# Mutating a nanobody against a DUF4170 protein

The target was a DUF4170 domain-containing protein from Alphaproteobacteria.

Target sequence: MANSESAPGAAARELYLVFGGEVVDTQTKDYADPGKLDIRGIFASYDEALAAWRAASQQYVDNAFMKYVIVRLF

Starting nanobody sequence: EVQLVESGGGLVQPGRSLTLSCAASGFAVSKNVMGWYRQAPGKQRELVAAIEQENIYYADSVKGRFTISRDNAKNSIYLQMNSLRPEDTALYYCAAFVPQLLETYWGQGTQVTVSS

This is the structural model for those sequences.
């Protein structure tokens, strides 16, 4: 998004989503059932999203087919 | 096909209330991230509120005055805007992020004008 002038206002805040689920192949992020994705939440900072991502990944540390990602929304 | 249709905008006096609605089709609001954004003339678009399951986010500028909610039976989200101020004047957009598609969808927007 480009601003046509240098406004004094703050930049828009970014929101992060953490989600995951079972993938069809441990080397891809092609989810086996997109209707069953485990959405862990939305977060106003990357650090909070990273903490949630780590918690979800640790919950499934012994299941290589469970993959979680952090996505910047909007 | 995905569609988002906003409604409920208008001209209101400061201190009054207004409810925005967003009807979704092509996906379930209950299974995705839904949000309200706004853009005033000459300003960057800003996130107002977002909802995912039980998780709700509000921008500091609207916290305590605005409430986002979801009605799964009507596949819709709402923005209840109380104690409106002139700085709330903006074009309000409904937005959806659909994780299965890694896509963001936007409505066409509904204008809210808060003026004496």
């Amino acid at each position: 998004m480009a601003n046509s002038e240098s406004a004094p206002g703050a930049a828009a805040r970014e929101l992060y989503l953490v989600f995951g689920g079972e993938v069809v192949d441990t080397q891809t992020k092609d989810y086996a059932d997109p209707g069953k994705l485990d959405i862990r939440g939305i977060f106003a900072s990357y650090d909070e999203a990273l903490a949630a991502w780590r918690a979800a990944s640790q919950q499934y540390v012994d299941n290589a087919f469970m993959k979680y990602v952090i996505v910047r929304l909007f | 096909e995905v569609q988002l249709v906003e409604s409920g905008g208008g001209l209101v006096q400061p201190g009054r209330s207004l409810t925005l609605s967003c009807a979704a089709s092509g996906f379930a609001v209950s299974k995705n991230v839904m949000g309200w954004y706004r853009q005033a003339p000459g300003k960057q678009r800003e996130l107002v509120a977002a909802i995912e399951q039980e998780n709700i986010y509000y921008a500091d500028s609207v916290k305590g005055r605005f409430t986002i909610s979801r009605d799964n039976a009507k596949n819709s989200i709402y923005l209840q805007m109380n104690s409106l101020r002139p700085e709330d004047t903006a074009l309000y957009y409904c937005a959806a992020f659909v994780p299965q598609l890694l896509e963001t969808y936007w409505g066409q927007g509904t204008q809210v004008t808060v003026s004496s």

All structures and binding effects described here were computed rather than measured.

## The binder's CDR loops

The first candidate was N55Y+F97D, and its predicted affinity fell below that of the starting design. It put an aromatic ring into CDR2 and replaced one in CDR3 with a negative charge. The starting design could not be placed reliably on the target, and neither could this variant, so no contact explained the loss. The start remained the running best.

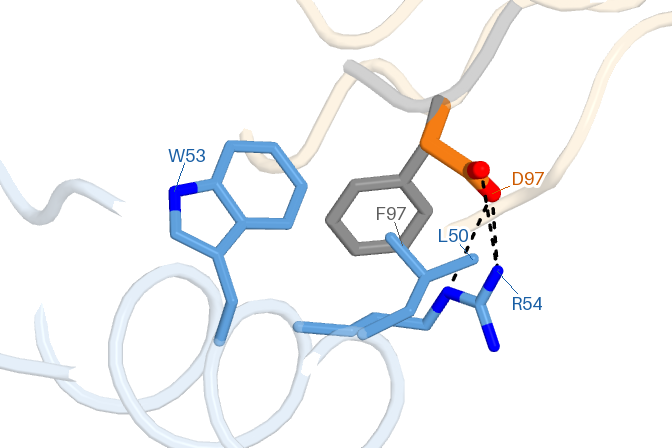
F97D near target L50, W53 and R54, with the old binder laid onto the new pose, the old side chain gray, the new one orange and target residues blue. In every panel, a dashed line is a polar contact in that particular model; some don't hold up in repeat predictions, and the text doesn't count them.

With L102I engineered into CDR3, the target was predicted to find the binder an essentially unchanged partner. Isoleucine keeps the size and hydrophobicity of leucine but branches closer to the backbone. The binding mode stayed uncertain, and the mutation was not kept.

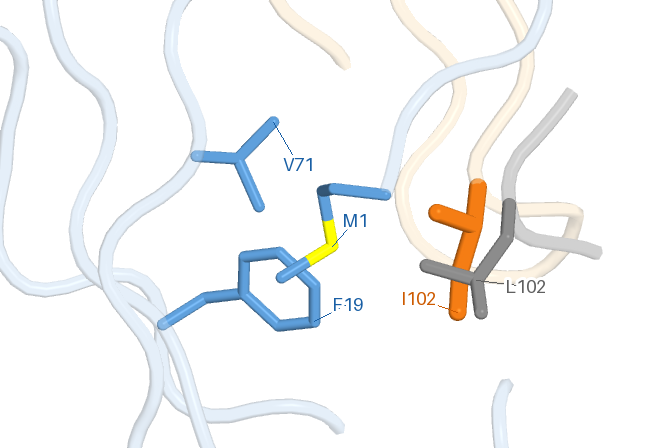
L102I shown with target M1, F19 and V71.

The V33M variant was expected to bind more weakly than the running best. A short, branched side chain in CDR1 became a longer, flexible one. Without a trustworthy pose for either design, the cause remained open, and the binder kept V33.

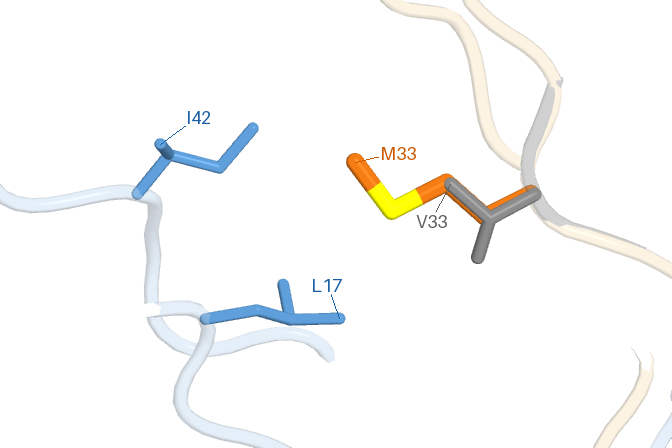
V33M near target L17 and I42, with the old binder laid onto the new pose.

For the binder in complex with the target, E52Y+A95M was modelled as an affinity-reducing change. Both mutations added bulk, one in CDR2 and one at the base of CDR3, and the first also removed a charge. Again there were no dependable contacts to interpret, and the pair was dropped.

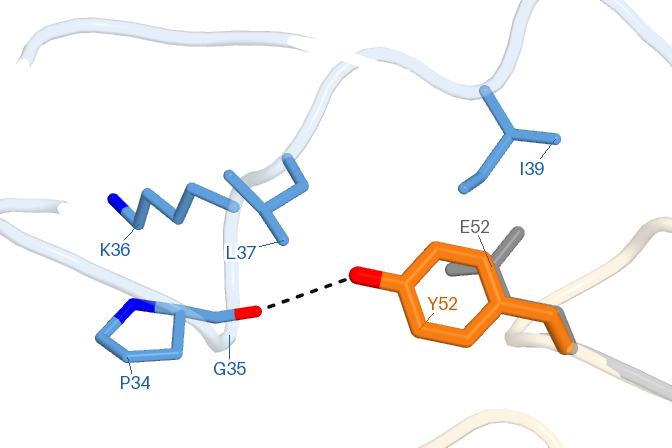
E52Y near target P34, G35, K36, L37 and I39, with the old binder laid onto the new pose.

## CDR2 and the target strand around I42

The E52L+N55Q mutant honestly looked like an improvement in predicted binding, and it came with a well-defined pose. Binder L52 lay against target I39, G41 and I42, all strand residues. Binder Q55 touched target G41 and I42 and made a hydrogen bond to the I42 backbone.

Leucine plausibly suited this nonpolar surface better than a charged glutamate, while glutamine carries its amide one carbon farther out than asparagine. Because the mutations arrived together, neither could take sole credit. Both were carried forward in the new running best.

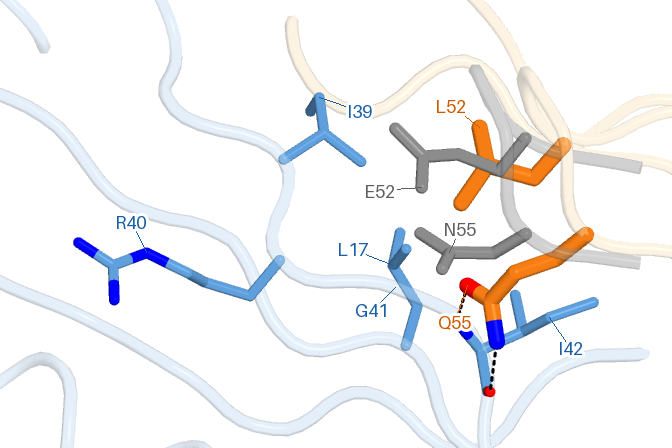
E52L+N55Q shown with target L17, I39, R40, G41 and I42.

## CDR3 and the surface around target F19 and F74

The predicted status of T104E was affinity retained from the running best. In CDR3, glutamate rested against target F74 as threonine had, although binder V33 lost its own contact with that ring. The carbon portion of glutamate may have been enough to stand in for threonine. With no clear gain, the binder kept T104.

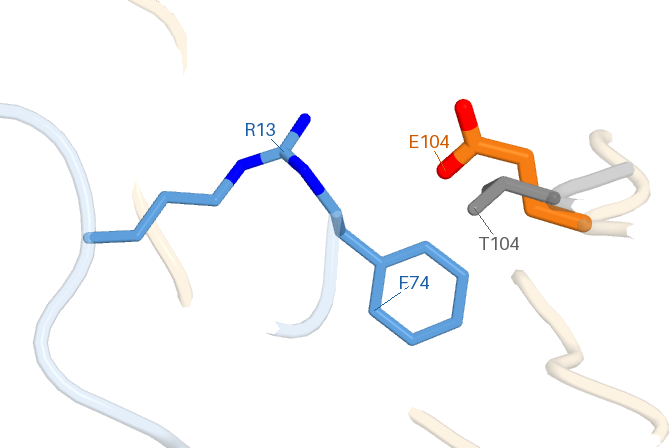
T104E shown with target R13 and F74.

Built into the running best, V33I+P99S was predicted to give the target a far looser partner. Binder V33 had touched target L17, I42, L73 and F74, and binder P99 had touched target F19 and I39. After the mutations, the complex could no longer be modelled with confidence. Isoleucine may have crowded a snug site, or polar serine may have suited its hydrophobic neighbours poorly. The effects could not be separated, and both mutations were discarded.

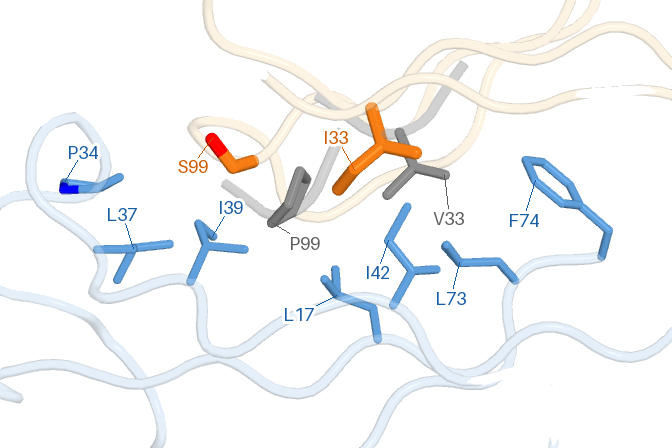
V33I+P99S shown with target L17, P34, L37, I39, I42, L73 and F74.

The P99F variant was expected to bind far more tightly than the running best. Proline had reached only target F19 and I39, whereas phenylalanine kept both and added target L17 and L37. Together these residues form a hydrophobic patch, and the likely explanation was that a projecting aromatic ring covered more of it than the compact ring of proline. As a lone mutation, P99F earned the credit and joined the running best.

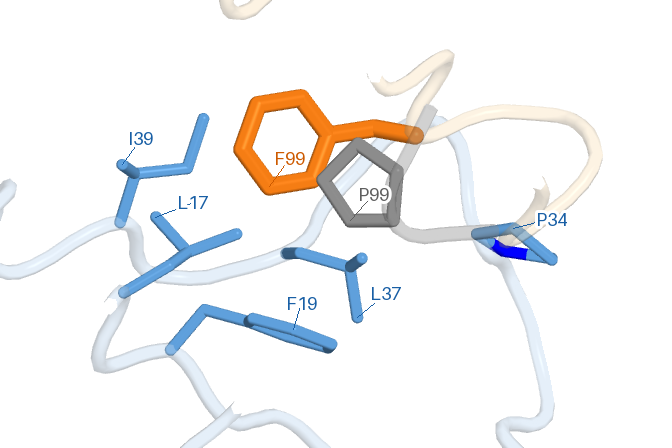
P99F shown with target L17, F19, P34, L37 and I39.

In the modelled complex, Q55F+F99W was a strongly affinity-reducing change, and it left no reliable pose. Phenylalanine at binder position 55 had no side-chain group able to replace the hydrogen bond to target I42. Tryptophan at position 99 may also have been too large for the patch that phenylalanine had occupied. Either mutation or both could have been responsible, and neither was kept.

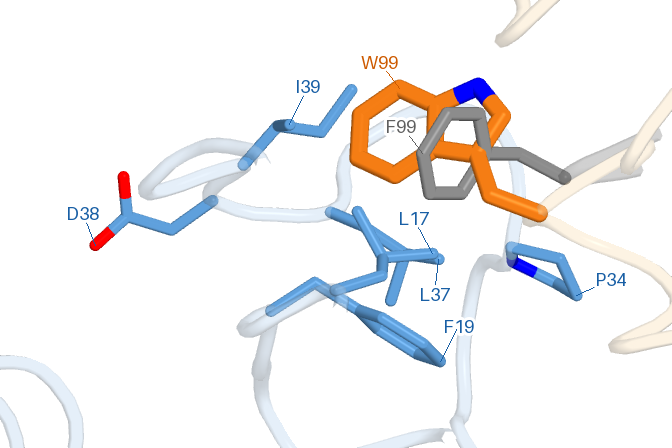
F99W near target L17, F19, P34, L37, D38 and I39, with the variant laid onto the earlier design's pose.

## The flanks of CDR2 near target L15

Frankly, A50Y+A96G looked like a step backward in predicted affinity. Binder A50 had only grazed target L15 and I42, and tyrosine made fuller contact with both. Binder position 96 stayed at the fringe of target F74.

Elsewhere, however, binder V33 lost target L17, binder L52 lost target G41, and binder Q55 lost its hydrogen bond. The tyrosine may have wedged the surfaces apart, or glycine may have loosened CDR3. The pair was dropped, and it showed why a new contact has to be weighed against losses nearby.

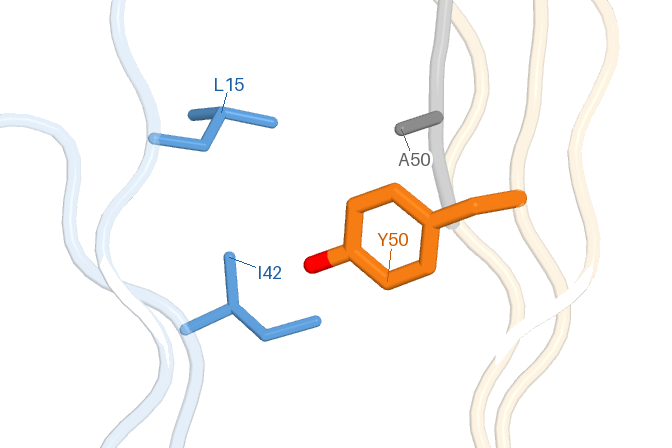
A50Y shown with target L15 and I42.

For Y57P+A95G, the computed status was affinity about level with the running best. Proline at binder position 57 kept the tyrosine's contact with target L15 and added target I42. Glycine at position 95 gave up the alanine's steady contact with target F74. A gain and a loss may have cancelled, or neither may have mattered much. The running best was unchanged.

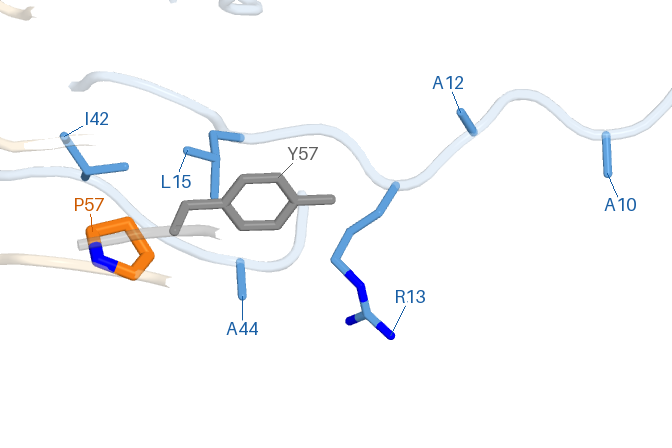
Y57P shown with target A10, A12, R13, L15, I42 and A44.

With Y57L+Q100M in place, the target was predicted to find the binder a tighter partner. Binder Y57 had leaned on target L15, but leucine lay against target I42, F43 and A44, and binder A50 now settled against target L15. In CDR3, binder Q100 had merely brushed target P34 and G35, while methionine made firmer contact with that proline.

Both new side chains were nonpolar and met nonpolar surfaces, so better packing was a reasonable inference, though their separate shares were unknown. Both entered the running best.

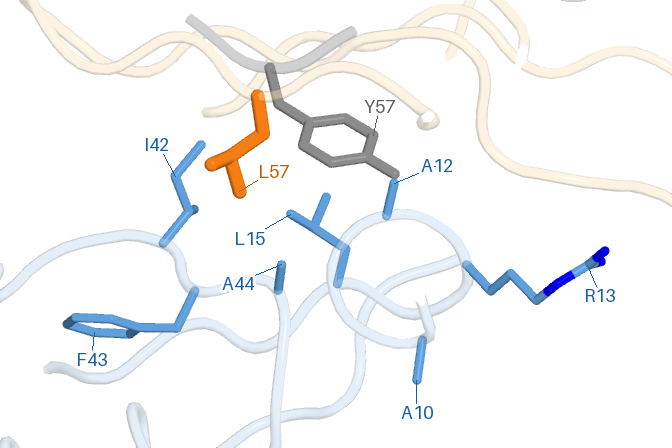
Y57L shown with target A10, A12, R13, L15, I42, F43 and A44.

## Across the CDR2 and CDR3 contact surfaces

The Q55W variant was expected to hold the target more weakly than the running best. Tryptophan kept the contacts with target G41 and I42 and reached target R40 as well, but the hydrogen bond to the I42 backbone disappeared. The larger surface apparently did not make up for a well-placed amide, and the binder kept Q55.

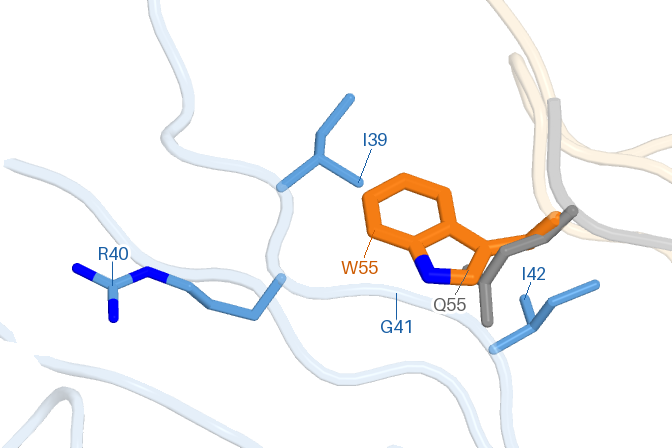
Q55W shown with target I39, R40, G41 and I42.

For the bound nanobody, F99P+T104D was computed to be an affinity-reducing change. Proline at position 99 kept target I39 but lost target L17, F19 and L37, and binder F97 exchanged its contact with target F19 for one with F74. Aspartate at position 104 still touched target F74. Given the earlier result for P99F alone, removing the phenyl ring was the likelier cause, although a cost from aspartate could not be excluded. Neither mutation was kept.

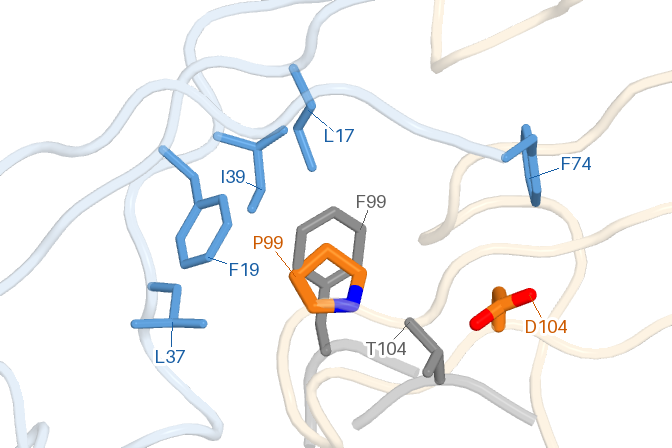
F99P+T104D shown with target L17, F19, L37, I39 and F74.

The L52V+Q55W mutant looked, in the predictions, like a step backward. Valine at binder position 52 held on to target I39 and I42 but no longer reached G41. Tryptophan spread along target I39 through I42 without forming the backbone hydrogen bond. Binder Q53 picked up target I39, while binder V33 lost target I42. Since Q55W had already fared worse alone, this candidate said little about valine, and it was set aside.

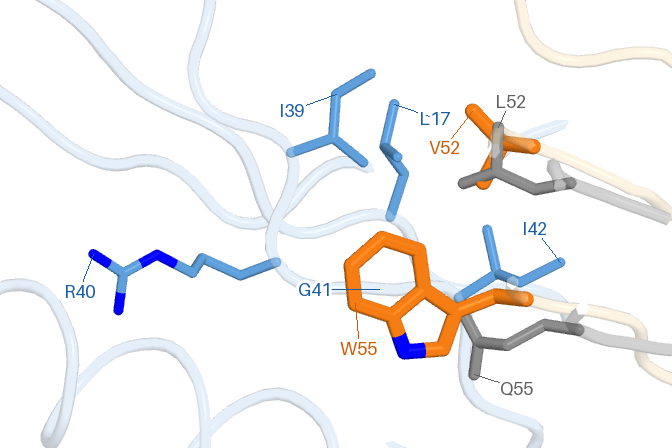
L52V+Q55W shown with target L17, I39, R40, G41 and I42.

The predicted status of L102V was affinity diminished versus the running best. Binder L102 had rested on target F19, whereas valine, one carbon smaller, made no lasting contact with the target. Reach therefore seemed to matter here. The neutral result for the same-sized isoleucine fitted that reading, though it came from a design with an uncertain pose. Leucine stayed.

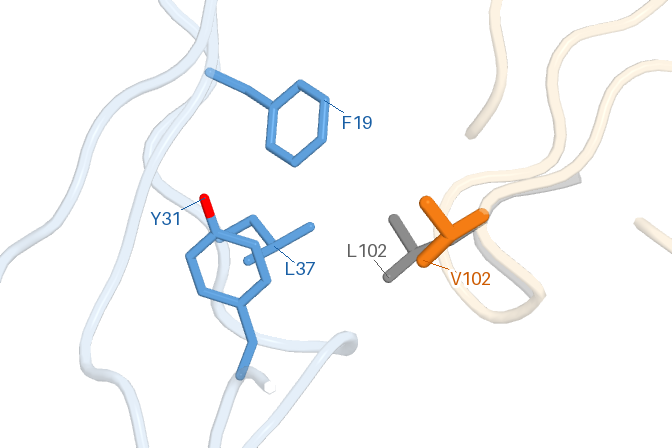
L102V shown with target F19, Y31 and L37.

With Y58K+M100L engineered in, the target was expected to find the binder much the same partner. Binder position 58 only skimmed target A12 as either tyrosine or lysine, and leucine at position 100 sat against target P34 as methionine had. A change at the periphery and an exchange between similar nonpolar side chains probably disturbed little. The running best stayed as it was.

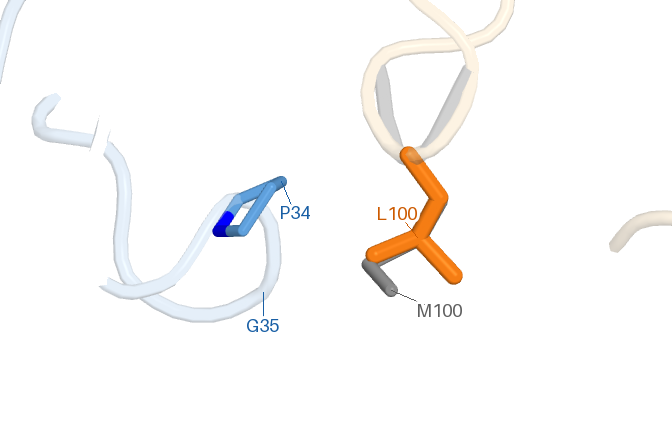
M100L shown with target P34 and G35.

The L52V+M100L variant was expected to bind more weakly than the running best. Binder L100 preserved the contact with target P34, but valine at position 52 again fell short of target G41, and binder Q53 again gained target I39. M100L had just been tolerated alongside Y58K, so suspicion fell on the shorter valine, although L52V was never tested alone. The pair was not carried forward.

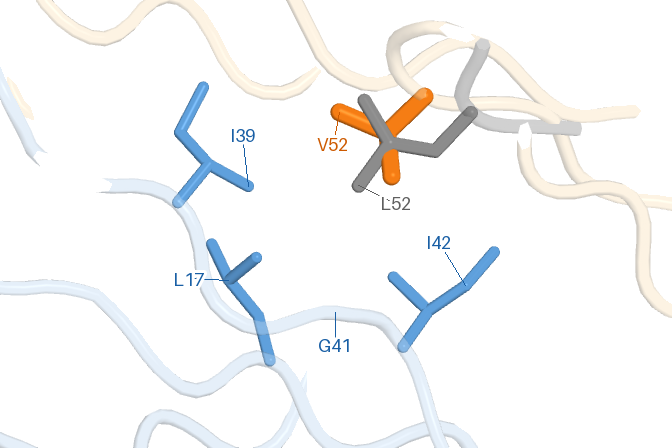
L52V shown with target L17, I39, G41 and I42.

In complex with the target, Q55Y was predicted to be a severely affinity-reducing change. Tyrosine still touched target G41 and I42, but the backbone hydrogen bond was gone and binder L52 lost target G41. As with tryptophan, a ring appeared to be a poor substitute for the amide. The disturbance to binder L52 may have added to the cost, though the contacts did not fully explain its size. Glutamine was retained.

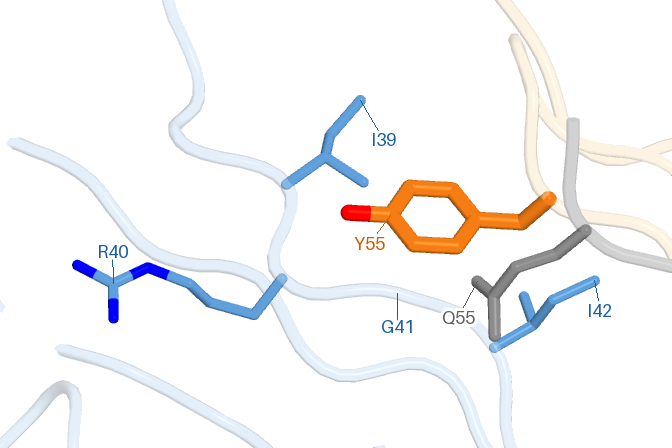
Q55Y shown with target I39, R40, G41 and I42.

## The whole interface

The best design overall carried E52L+N55Q+Y57L+P99F+Q100M. It was predicted to bind far better than the start, and its interface was modelled with confidence.

Final sequence: EVQLVESGGGLVQPGRSLTLSCAASGFAVSKNVMGWYRQAPGKQRELVAAILQEQILYADSVKGRFTISRDNAKNSIYLQMNSLRPEDTALYYCAAFVFMLLETYWGQGTQVTVSS

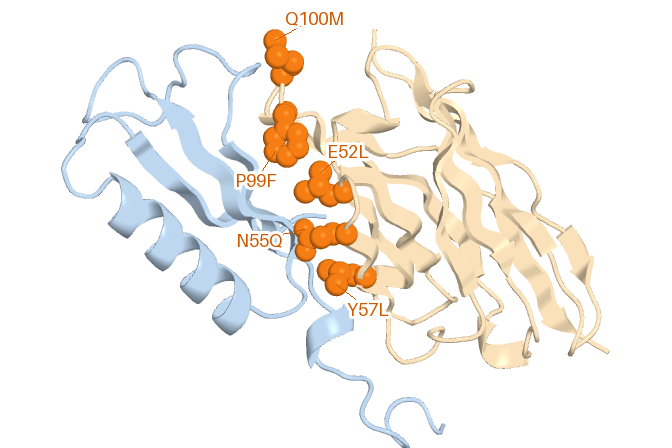
The whole final complex, with the target pale blue, the binder pale orange and the side chains that differ from the start as orange spheres.

The predictions favored a largely hydrophobic binding face. In CDR3, the clearest preference was phenylalanine at position 99, covering target L17, F19, L37 and I39. Beside it, binder F97 lay on target L17, F19 and L73, and position 102 appeared to need the reach of leucine to meet target F19. Either methionine or leucine at position 100 could rest on target P34. Target F74 was surrounded by binder A95 and T104 and by framework residues Y37 and W106.

In CDR2, the favored combination placed leucines at positions 52 and 57 along the target stretch from I39 to A44, with glutamine at position 55 hydrogen bonding to the backbone of target I42. Small side chains filled in nearby: binder V33 against target L17, I42 and L73, and binder A50 against target L15, which the binder's framework L47 also touched.

The predictions argued most directly against aromatic rings at binder position 55, proline at 99 and valine at 102. With less certainty, because the mutations were paired or the poses unclear, they also argued against shortening position 52, enlarging 33 or 50, and placing tryptophan at 99. Overall, they favored nonpolar side chains long enough to reach the target's hydrophobic surface without displacing their neighbours, together with an amide placed to meet its backbone.